The target was a bacterial response regulator, possibly a single domain of it: MTEPIKILIVDDEEDFCFFVHKNLTNTGKFEVYVATNGKYGLELAQTKKPDMILLDLIMPDMSGDEVAQALKNNSETENIPITFLTALVTREDSSDGVMKKIGEKYFIAKPVRTLELVGAIVERLEGC

The starting binder was a nanobody, numbered sequentially along its chain: QVQLVESGGGLVQAGGSLRLSCAASGRTLSKYNMGWFRQAPGKEREFVAVVLALAGLTDYAHSVKGRFTISRDNAKNTVYLQMNSLKPEDTAVYYCAVARYSPYGTRADYWGQGTQVTVSS

Co-folded model of the target and the binder:
């Protein structure tokens, strides 16, 4: 029996976090941690050592860019893959798919369906 | 490289059943998501069903839930679509598609040639 994939979601939208937590957990393949602010997200990244972080860009106190920078500046968390999950990125009919790479950063547009998110998680982890 | 060959289409009366198969050659697809899509005349291609490589997770279009069942046999490199309680609006060309990561066809790696399904009233 393989161990579950540990996912940390950092997003201030509590209903969205609940939705993702429920749906990923119900697949039976994920262990999901939730932080609704950046500072708690940094703490959970360090204490839980997730396999991947799903990170919103727009949050009121600490932006996703600031969280990502802090994670990369900490030797205990610098290697945790980050995928941004945000409404700031749009989907187009002719896009390459759910996950887009812009520069060295990976993005998933909100809204996202559960199986689209699962596929993107697998893709990101294999790219590591 | 990869060839996808659909079979099992045909003419059937409403209320009947068909089982579609899509056999893949050229590469083992056990790590791929596999799906079915359909296109009726004058309409855009639409999603029907998908089965993910991860844990066999499935999803269906609302119009086919409860009537269609997708399954896969990794040893045979084949995906199936069991279509029950068929309706005239199910008439379309059915395509199989495989994708390494995406489930809904936006980044499909390979498409089949299609098989015609015609449901008469």
């Amino acid at each position: 029996m393989t161990e579950p994939i540990k996912i940390l979601i950092v997003d201030d939208e509590e209903d969205f976090c609940f939705f993702v937590h429920k749906n990923l957990t119900n697949t039976g393949k994920f262990e999901v941690y939730v932080a609704t602010n950046g500072k708690y997200g940094l703490e959970l990244a360090q204490t839980k050592k997730p396999d991947m972080i799903l990170l919103d860009l727009i949050m009121p106190d600490m932006s996703g860019d600031e969280v990502a920078q802090a994670l990369k500046n900490n030797s205990e968390t610098e290697n945790i893959p980050i995928t941004f999950l945000t409404a700031l990125v749009t989907r187009e009919d002719s896009s390459d798919g759910v996950m887009k790479k812009i520069g060295e950063k990976y993005f998933i547009a909100k809204p996202v369906r559960t199986l689209e998110l699962v596929g993107a998680i697998v893709e990101r982890l294999e790219g590591c | 490289q990869v060839q996808l060959v659909e079979s099992g289409g045909g003419l059937v009366q409403a209320g009947g059943s068909l089982r579609l198969s899509c056999a893949a050659s050229g590469r083992t697809l056990s790590k791929y998501n596999m799906g079915w899509f359909r296109q009726a005349p004058g309409k855009e291609r639409e999603f029907v069903a998908v089965v993910l490589a991860l844990a066999g997770l499935t999803d269906y279009a609302h119009s086919v839930k409860g009537r269609f069942t997708i399954s896969r046999d990794n040893a045979k490199n084949t995906v199936y679509l069991q279509m029950n309680s068929l309706k005239p609006e199910d008439t379309a060309v059915y395509y199989c598609a495989v994708a390494r990561y995406s489930p809904y066809g936006t980044r499909a790696d390979y498409w089949g040639q299609g098989t015609q399904v015609t449901v008469s009233s």

All structures and binding effects described here were predicted by computation, and none is an experimental finding.

## Mutant 1: position 100

The first substitution was R to I at position 100, in the binder's CDR3, where arginine formed a salt bridge with target E126. Predicted affinity went down, and the starting design was kept. The mutant could not be placed reliably on the target, plausibly because isoleucine offered no charge to pair with the glutamate.

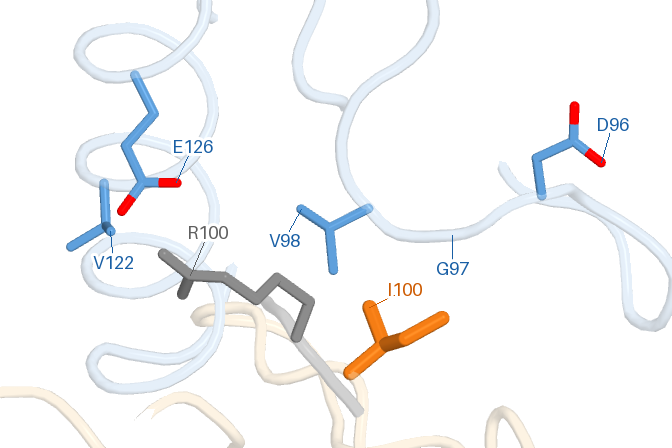
R to I at position 100, overlaid on the earlier pose near target V122 and E126, with the old side chain gray, the new one orange and target residues blue. Only one of the repeated predictions is pictured each time, with dashes for its possible hydrogen bonds; the text goes by what most predictions agree on, which may be fewer bonds.

## Mutant 2: position 106

T to A at position 106 shortened a CDR3 residue that only grazed target G97. Modelled affinity improved over the starting design, and the substitution was carried forward. A106 lay against target S95 and D96, with a backbone hydrogen bond to D96. Removing the branched side chain probably let the two loops draw closer.

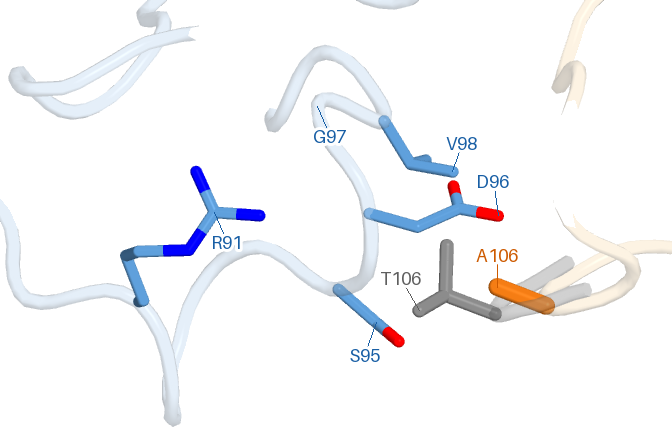
T to A at position 106, with target S95, D96 and G97.

## Mutant 3: positions 55 and 101

This mutant combined A to G at position 55, in CDR2, with Y to F at position 101, in CDR3. A55 had rested against target K29, while Y101 had covered target V122, E123 and E126 and hydrogen-bonded to E126. The pair was predicted to favor complex formation, and both were retained.

F101 kept the same neighbors without the hydrogen bond, suggesting that the ring mattered more than the hydroxyl. G55 only brushed K29, and binder L54 and L57 lost contact with target V118. These losses did not explain the gain, and neither substitution could be credited alone.

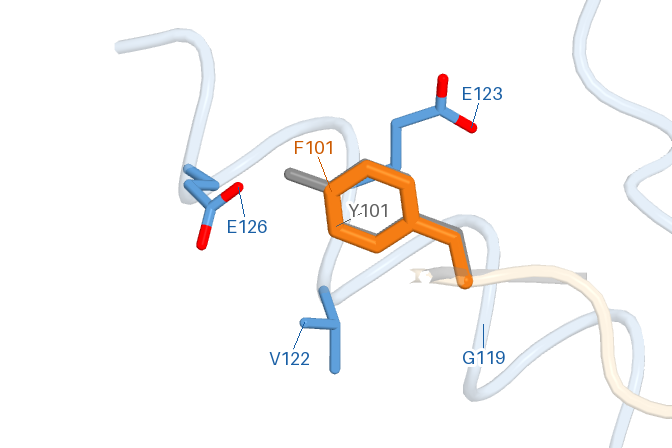
Y to F at position 101, with target V122, E123 and E126.

## Mutant 4: position 103

P to V at position 103 replaced a CDR3 proline that sat against target L115 and E116. Predicted affinity fell sharply, leaving mutant 3 as the best design so far. No dependable pose emerged. Proline restricts the backbone, and may have held CDR3 in a shape suited to this helix.

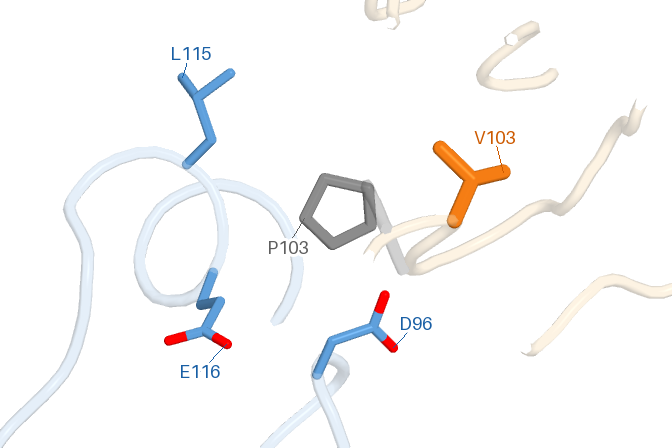
P to V at position 103, overlaid on the earlier pose near target L115 and E116.

## Mutant 5: positions 54, 55 and 104

The substitutions were L to V at position 54, G to I at position 55 and Y to T at position 104. In CDR2, L54 had touched target K29 and F30, and G55 had skimmed K29; in CDR3, Y104 had spanned target R113, L115 and E116. Computed affinity was greatly diminished versus the best design so far, and the mutant was discarded. Its placement was uncertain. Shortening two contacting side chains or adding bulk at position 55 could each have been responsible.

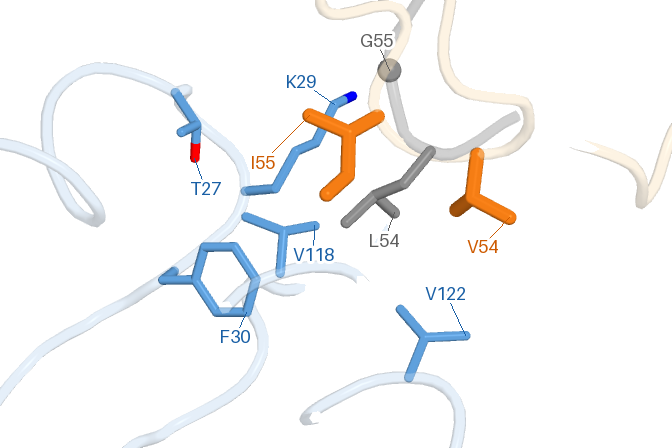
L to V at position 54 and G to I at position 55, overlaid on the earlier pose near target K29 and F30.

## Mutant 6: position 54

L to F at position 54 enlarged the CDR2 side chain lying against target K29 and F30. The substitution was predicted to favor complex formation, and this became the best design so far. F54 kept those neighbors and also reached target I5, V118 and V122, while binder L57 regained V118. The broad ring appeared to fill a hydrophobic patch between the target's strands and helix more completely than leucine had.

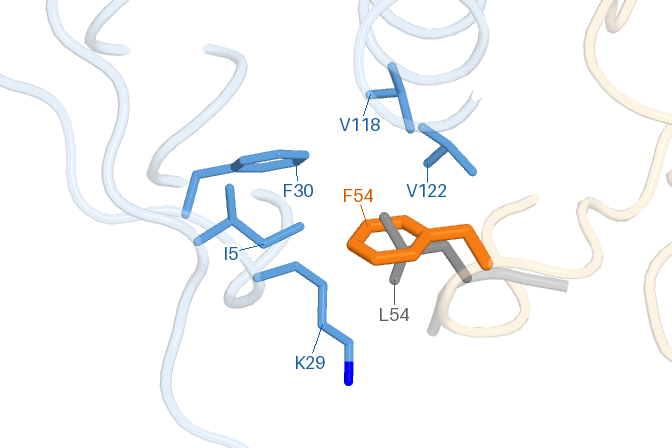
L to F at position 54, with target I5, K29, F30, V118 and V122.

## Mutant 7: position 102

S to V at position 102 altered a CDR3 residue with no persistent target contact. Predicted affinity dropped steeply, and the serine was kept. The mutant had no well-defined pose, so contacts offered no explanation. A branched side chain may have been hard to accommodate with the rest of the binder unchanged.

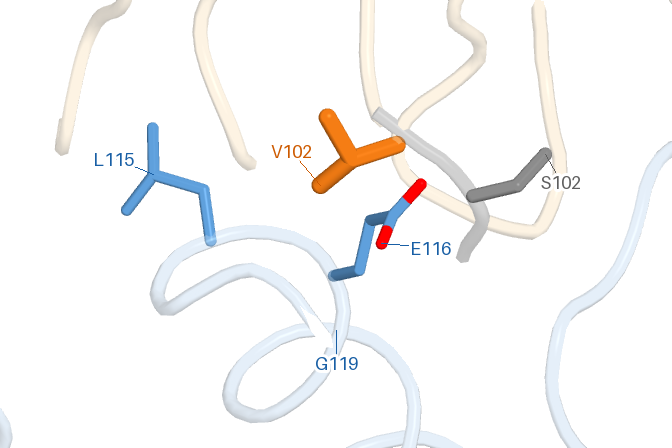
S to V at position 102, with target L115, E116 and G119.

## Mutant 8: position 105

G to R at position 105 added a long, charged side chain where CDR3 had made no lasting contact with the target. Modelled affinity was far below that of the best design so far, and the mutant was set aside. Its binding geometry was unresolved. In this sequence context, replacing a flexible glycine may have disturbed the loop.

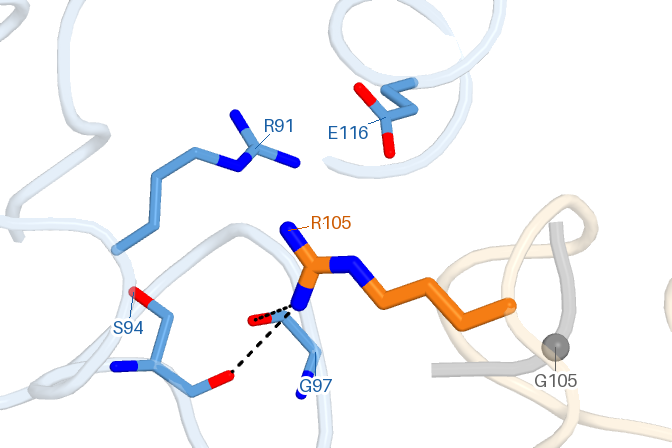
G to R at position 105, with target R91, S94, G97 and E116.

## Mutant 9: position 50

V to L at position 50 lengthened a CDR2 residue at the edge of contact with target L115. The substitution was predicted to strongly disfavor complex formation and was not adopted. No reliable pose was found. Leucine possibly crowded the neighboring binder residues that met L115.

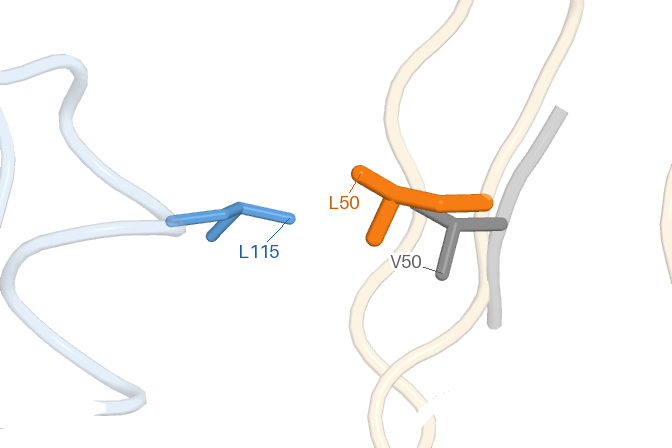
V to L at position 50, with target L115.

## Mutant 10: positions 54 and 107

F to S at position 54 was paired with R to L at position 107. F54 had occupied the hydrophobic patch around target F30, and R107, in CDR3, had formed a salt bridge with target E123. Predicted affinity went down markedly, so mutant 6 remained the best design so far. The complex could not be modelled with confidence. A large nonpolar surface and a charge pair had been removed together, and their effects could not be separated here.

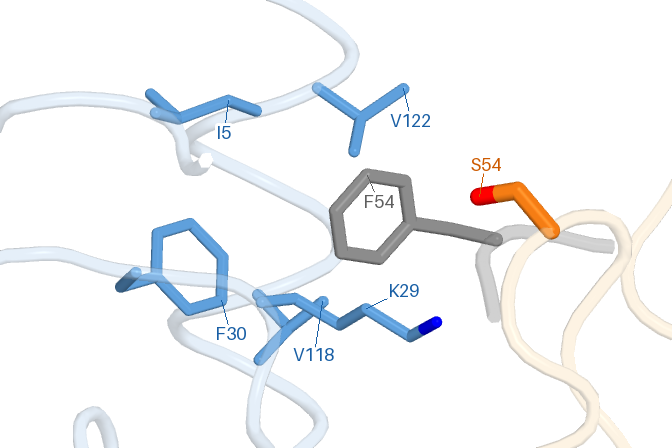
F to S at position 54, overlaid on the earlier pose near target I5, F30, V118 and V122.

## Mutant 11: positions 54 and 57

Both substitutions lay in CDR2: F to M at position 54, in the same hydrophobic patch, and L to Y at position 57, where leucine touched target T27, L115 and V118. Computed affinity was much lower than that of the best design so far, and neither was kept. The pose was indeterminate. Flexible methionine may have filled the patch less well than a ring, or tyrosine may have been too large for its site.

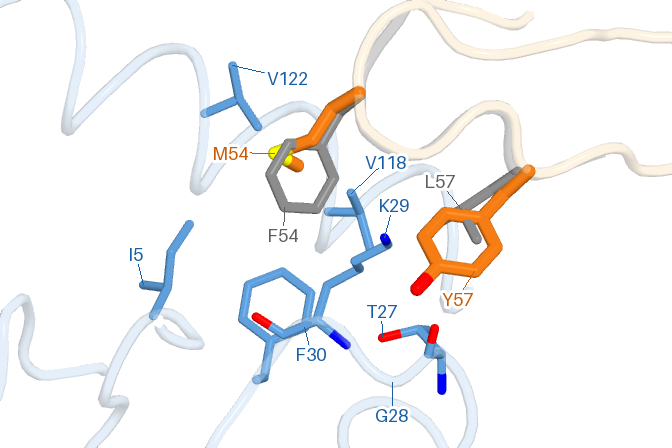
F to M at position 54 and L to Y at position 57, overlaid on the earlier pose near target T27, F30 and V118.

## Mutant 12: positions 50, 103 and 107

This mutant carried V to A at position 50, P to R at position 103 and R to N at position 107. V50 had grazed target L115, P103 had lain against L115 and E116, and R107 had paired with E123. The combination was predicted to strongly disfavor complex formation and was dropped. It yielded no trustworthy pose. Loss of the proline was a plausible cause, given mutant 4, but the other substitutions could also have contributed.

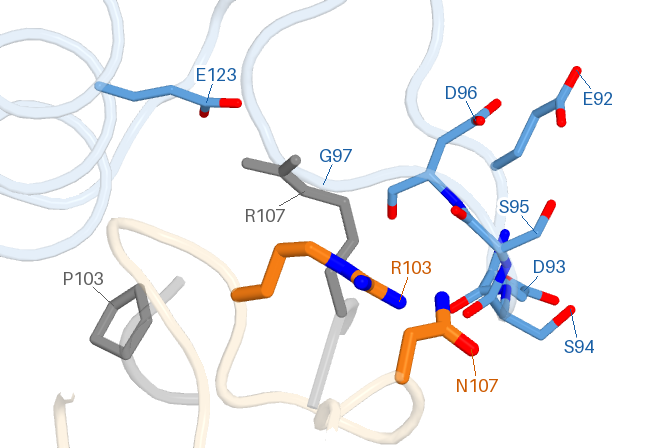
P to R at position 103 and R to N at position 107, overlaid on the earlier pose near target D96, G97 and E123.

## Mutant 13: position 101

F to H at position 101 exchanged the ring covering target V122, E123 and E126 for a smaller, more polar one. Predicted affinity fell substantially, and phenylalanine was retained. H101 touched only E123, and binder R107 lost its salt bridge to that residue. New contacts from binder D59 to target L115 and from R107 to target S94 apparently did not compensate. Histidine was probably a poorer match for the nonpolar surface around V122.

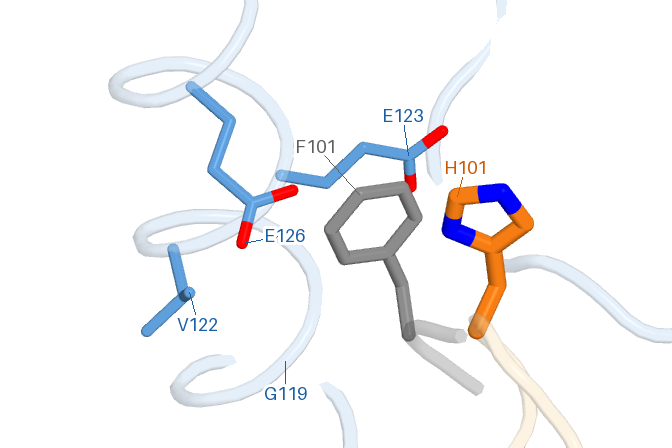
F to H at position 101, with target V122, E123 and E126.

## Mutant 14: position 54

F to S at position 54 was now made alone, removing the ring that contacted target I5, K29, F30, V118 and V122. Modelled affinity was severely reduced relative to the best design so far, which stayed unchanged. No pose was well supported. A small polar side chain presumably left the patch unfilled, which would have been enough to account for mutant 10.

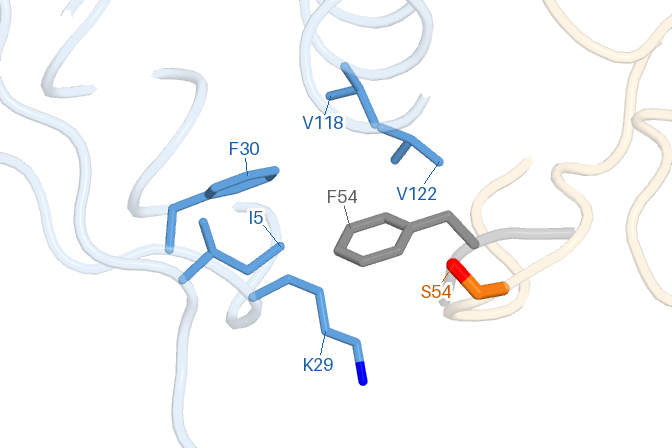
F to S at position 54, overlaid on the earlier pose near target I5, K29, F30, V118 and V122.

## Mutant 15: position 52

L to F at position 52 enlarged a CDR2 residue nestled against target L115 and V118. The substitution was predicted to weigh heavily against complex formation and was rejected. The mutant lacked a reliable placement. Unlike position 54, this site seemed to have no spare room for a ring.

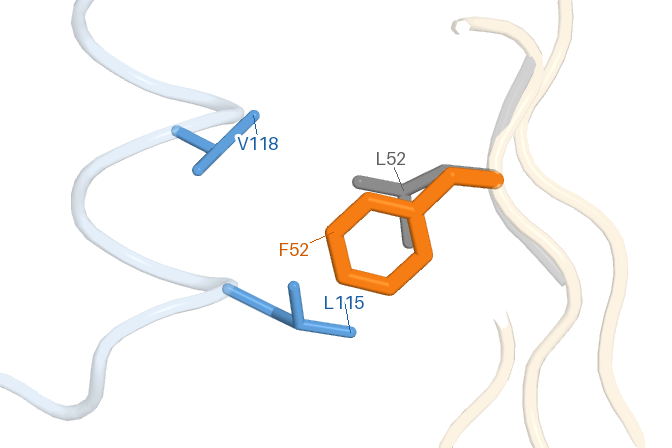
L to F at position 52, overlaid on the earlier pose near target L115 and V118.

## Mutant 16: position 100

R to H at position 100 replaced the arginine paired with target E126. Predicted affinity declined steeply, and the arginine stayed. The pose was again uncertain. Histidine is shorter and mostly uncharged at neutral pH, so, like isoleucine, it probably could not sustain the salt bridge.

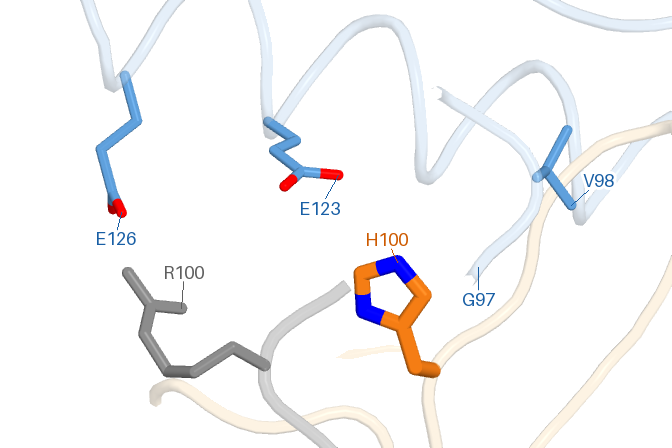
R to H at position 100, overlaid on the earlier pose near target E123 and E126.

## Mutant 17: position 101

F to I at position 101 put a branched aliphatic side chain in place of the ring over target V122, E123 and E126. Computed affinity was far lower than that of the best design so far, still mutant 6. No convincing pose resulted. Together with the histidine mutant, this suggested that the position needed a large, flat ring, and that neither hydrophobicity nor aromaticity sufficed alone.

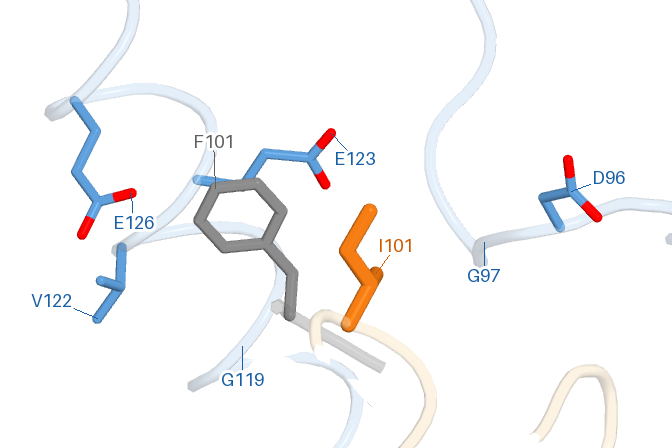
F to I at position 101, with target V122, E123 and E126.

## Mutant 18: positions 29, 102 and 105

L to F at position 29, in the binder's CDR1, was combined with S to V at position 102 and G to R at position 105. None of the original residues had held a steady contact with the target. The combination was predicted to favor complex formation, and all three substitutions were kept.

The binder shifted on the target. V102 met target L115 and E116, while R105 lay along target R91, despite their like charges, and hydrogen-bonded to the backbone of E92. Binder F101 left target V122 and E123 for D96 and G97, binder D59 gained target L115, and binder L57 lost V118. F29 made no steady target contact.

Both CDR3 substitutions had been strongly unfavorable alone in the predictions, so the shifted pose may have made room for them. Whether this required F29 was not established.

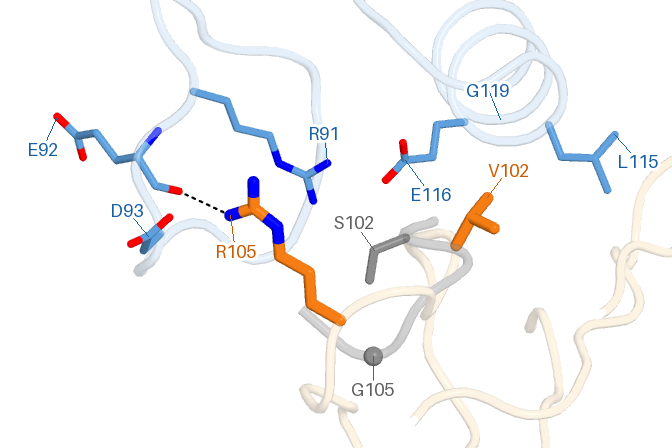
G to R at position 105 and S to V at position 102, with the old binder overlaid on the new pose near target R91, E92, L115 and E116.

## What the predictions favored

Mutant 18 was the best design overall, with a confidently modelled interface and far higher predicted affinity than the starting nanobody. Its sequence was: QVQLVESGGGLVQAGGSLRLSCAASGRTFSKYNMGWFRQAPGKEREFVAVVLAFGGLTDYAHSVKGRFTISRDNAKNTVYLQMNSLKPEDTAVYYCAVARFVPYRARADYWGQGTQVTVSS

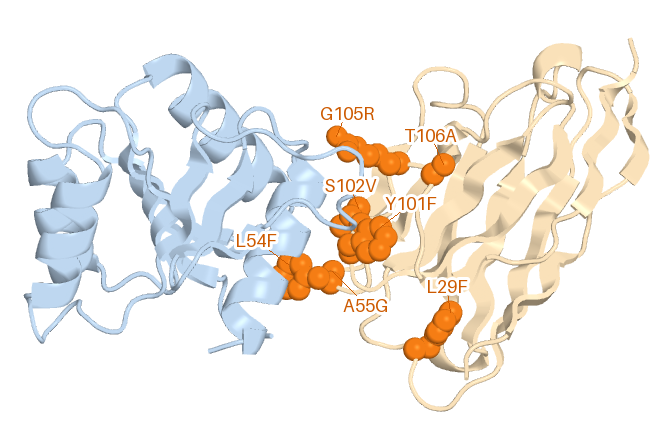
The final complex, with the target pale blue, the binder pale orange and side chains differing from the start shown as orange spheres.

The predictions favored hydrophobic coverage of the target helix bearing L115, V118 and V122. Binder F54 filled the patch extending to target I5 and F30, with leucines at positions 52 and 57 alongside it, and V102 and Y104 covered target L115 and E116. CDR3 did best with a large aromatic ring at position 101, a small residue at 106 and proline at 103, perhaps for loop shape. Arginines supplied the salt bridges: R100 to target E126, and R107 to target D96 in the final pose. Like charges remained close between binder R105 and target R91, and between binder D109 and target D96.

The predictions argued against a small polar residue at position 54, added bulk at 50 or 52, loss of R100 or P103, and histidine or isoleucine at 101. Valine at 102 and arginine at 105 were to be avoided singly, and were favored only when introduced together, alongside binder F29.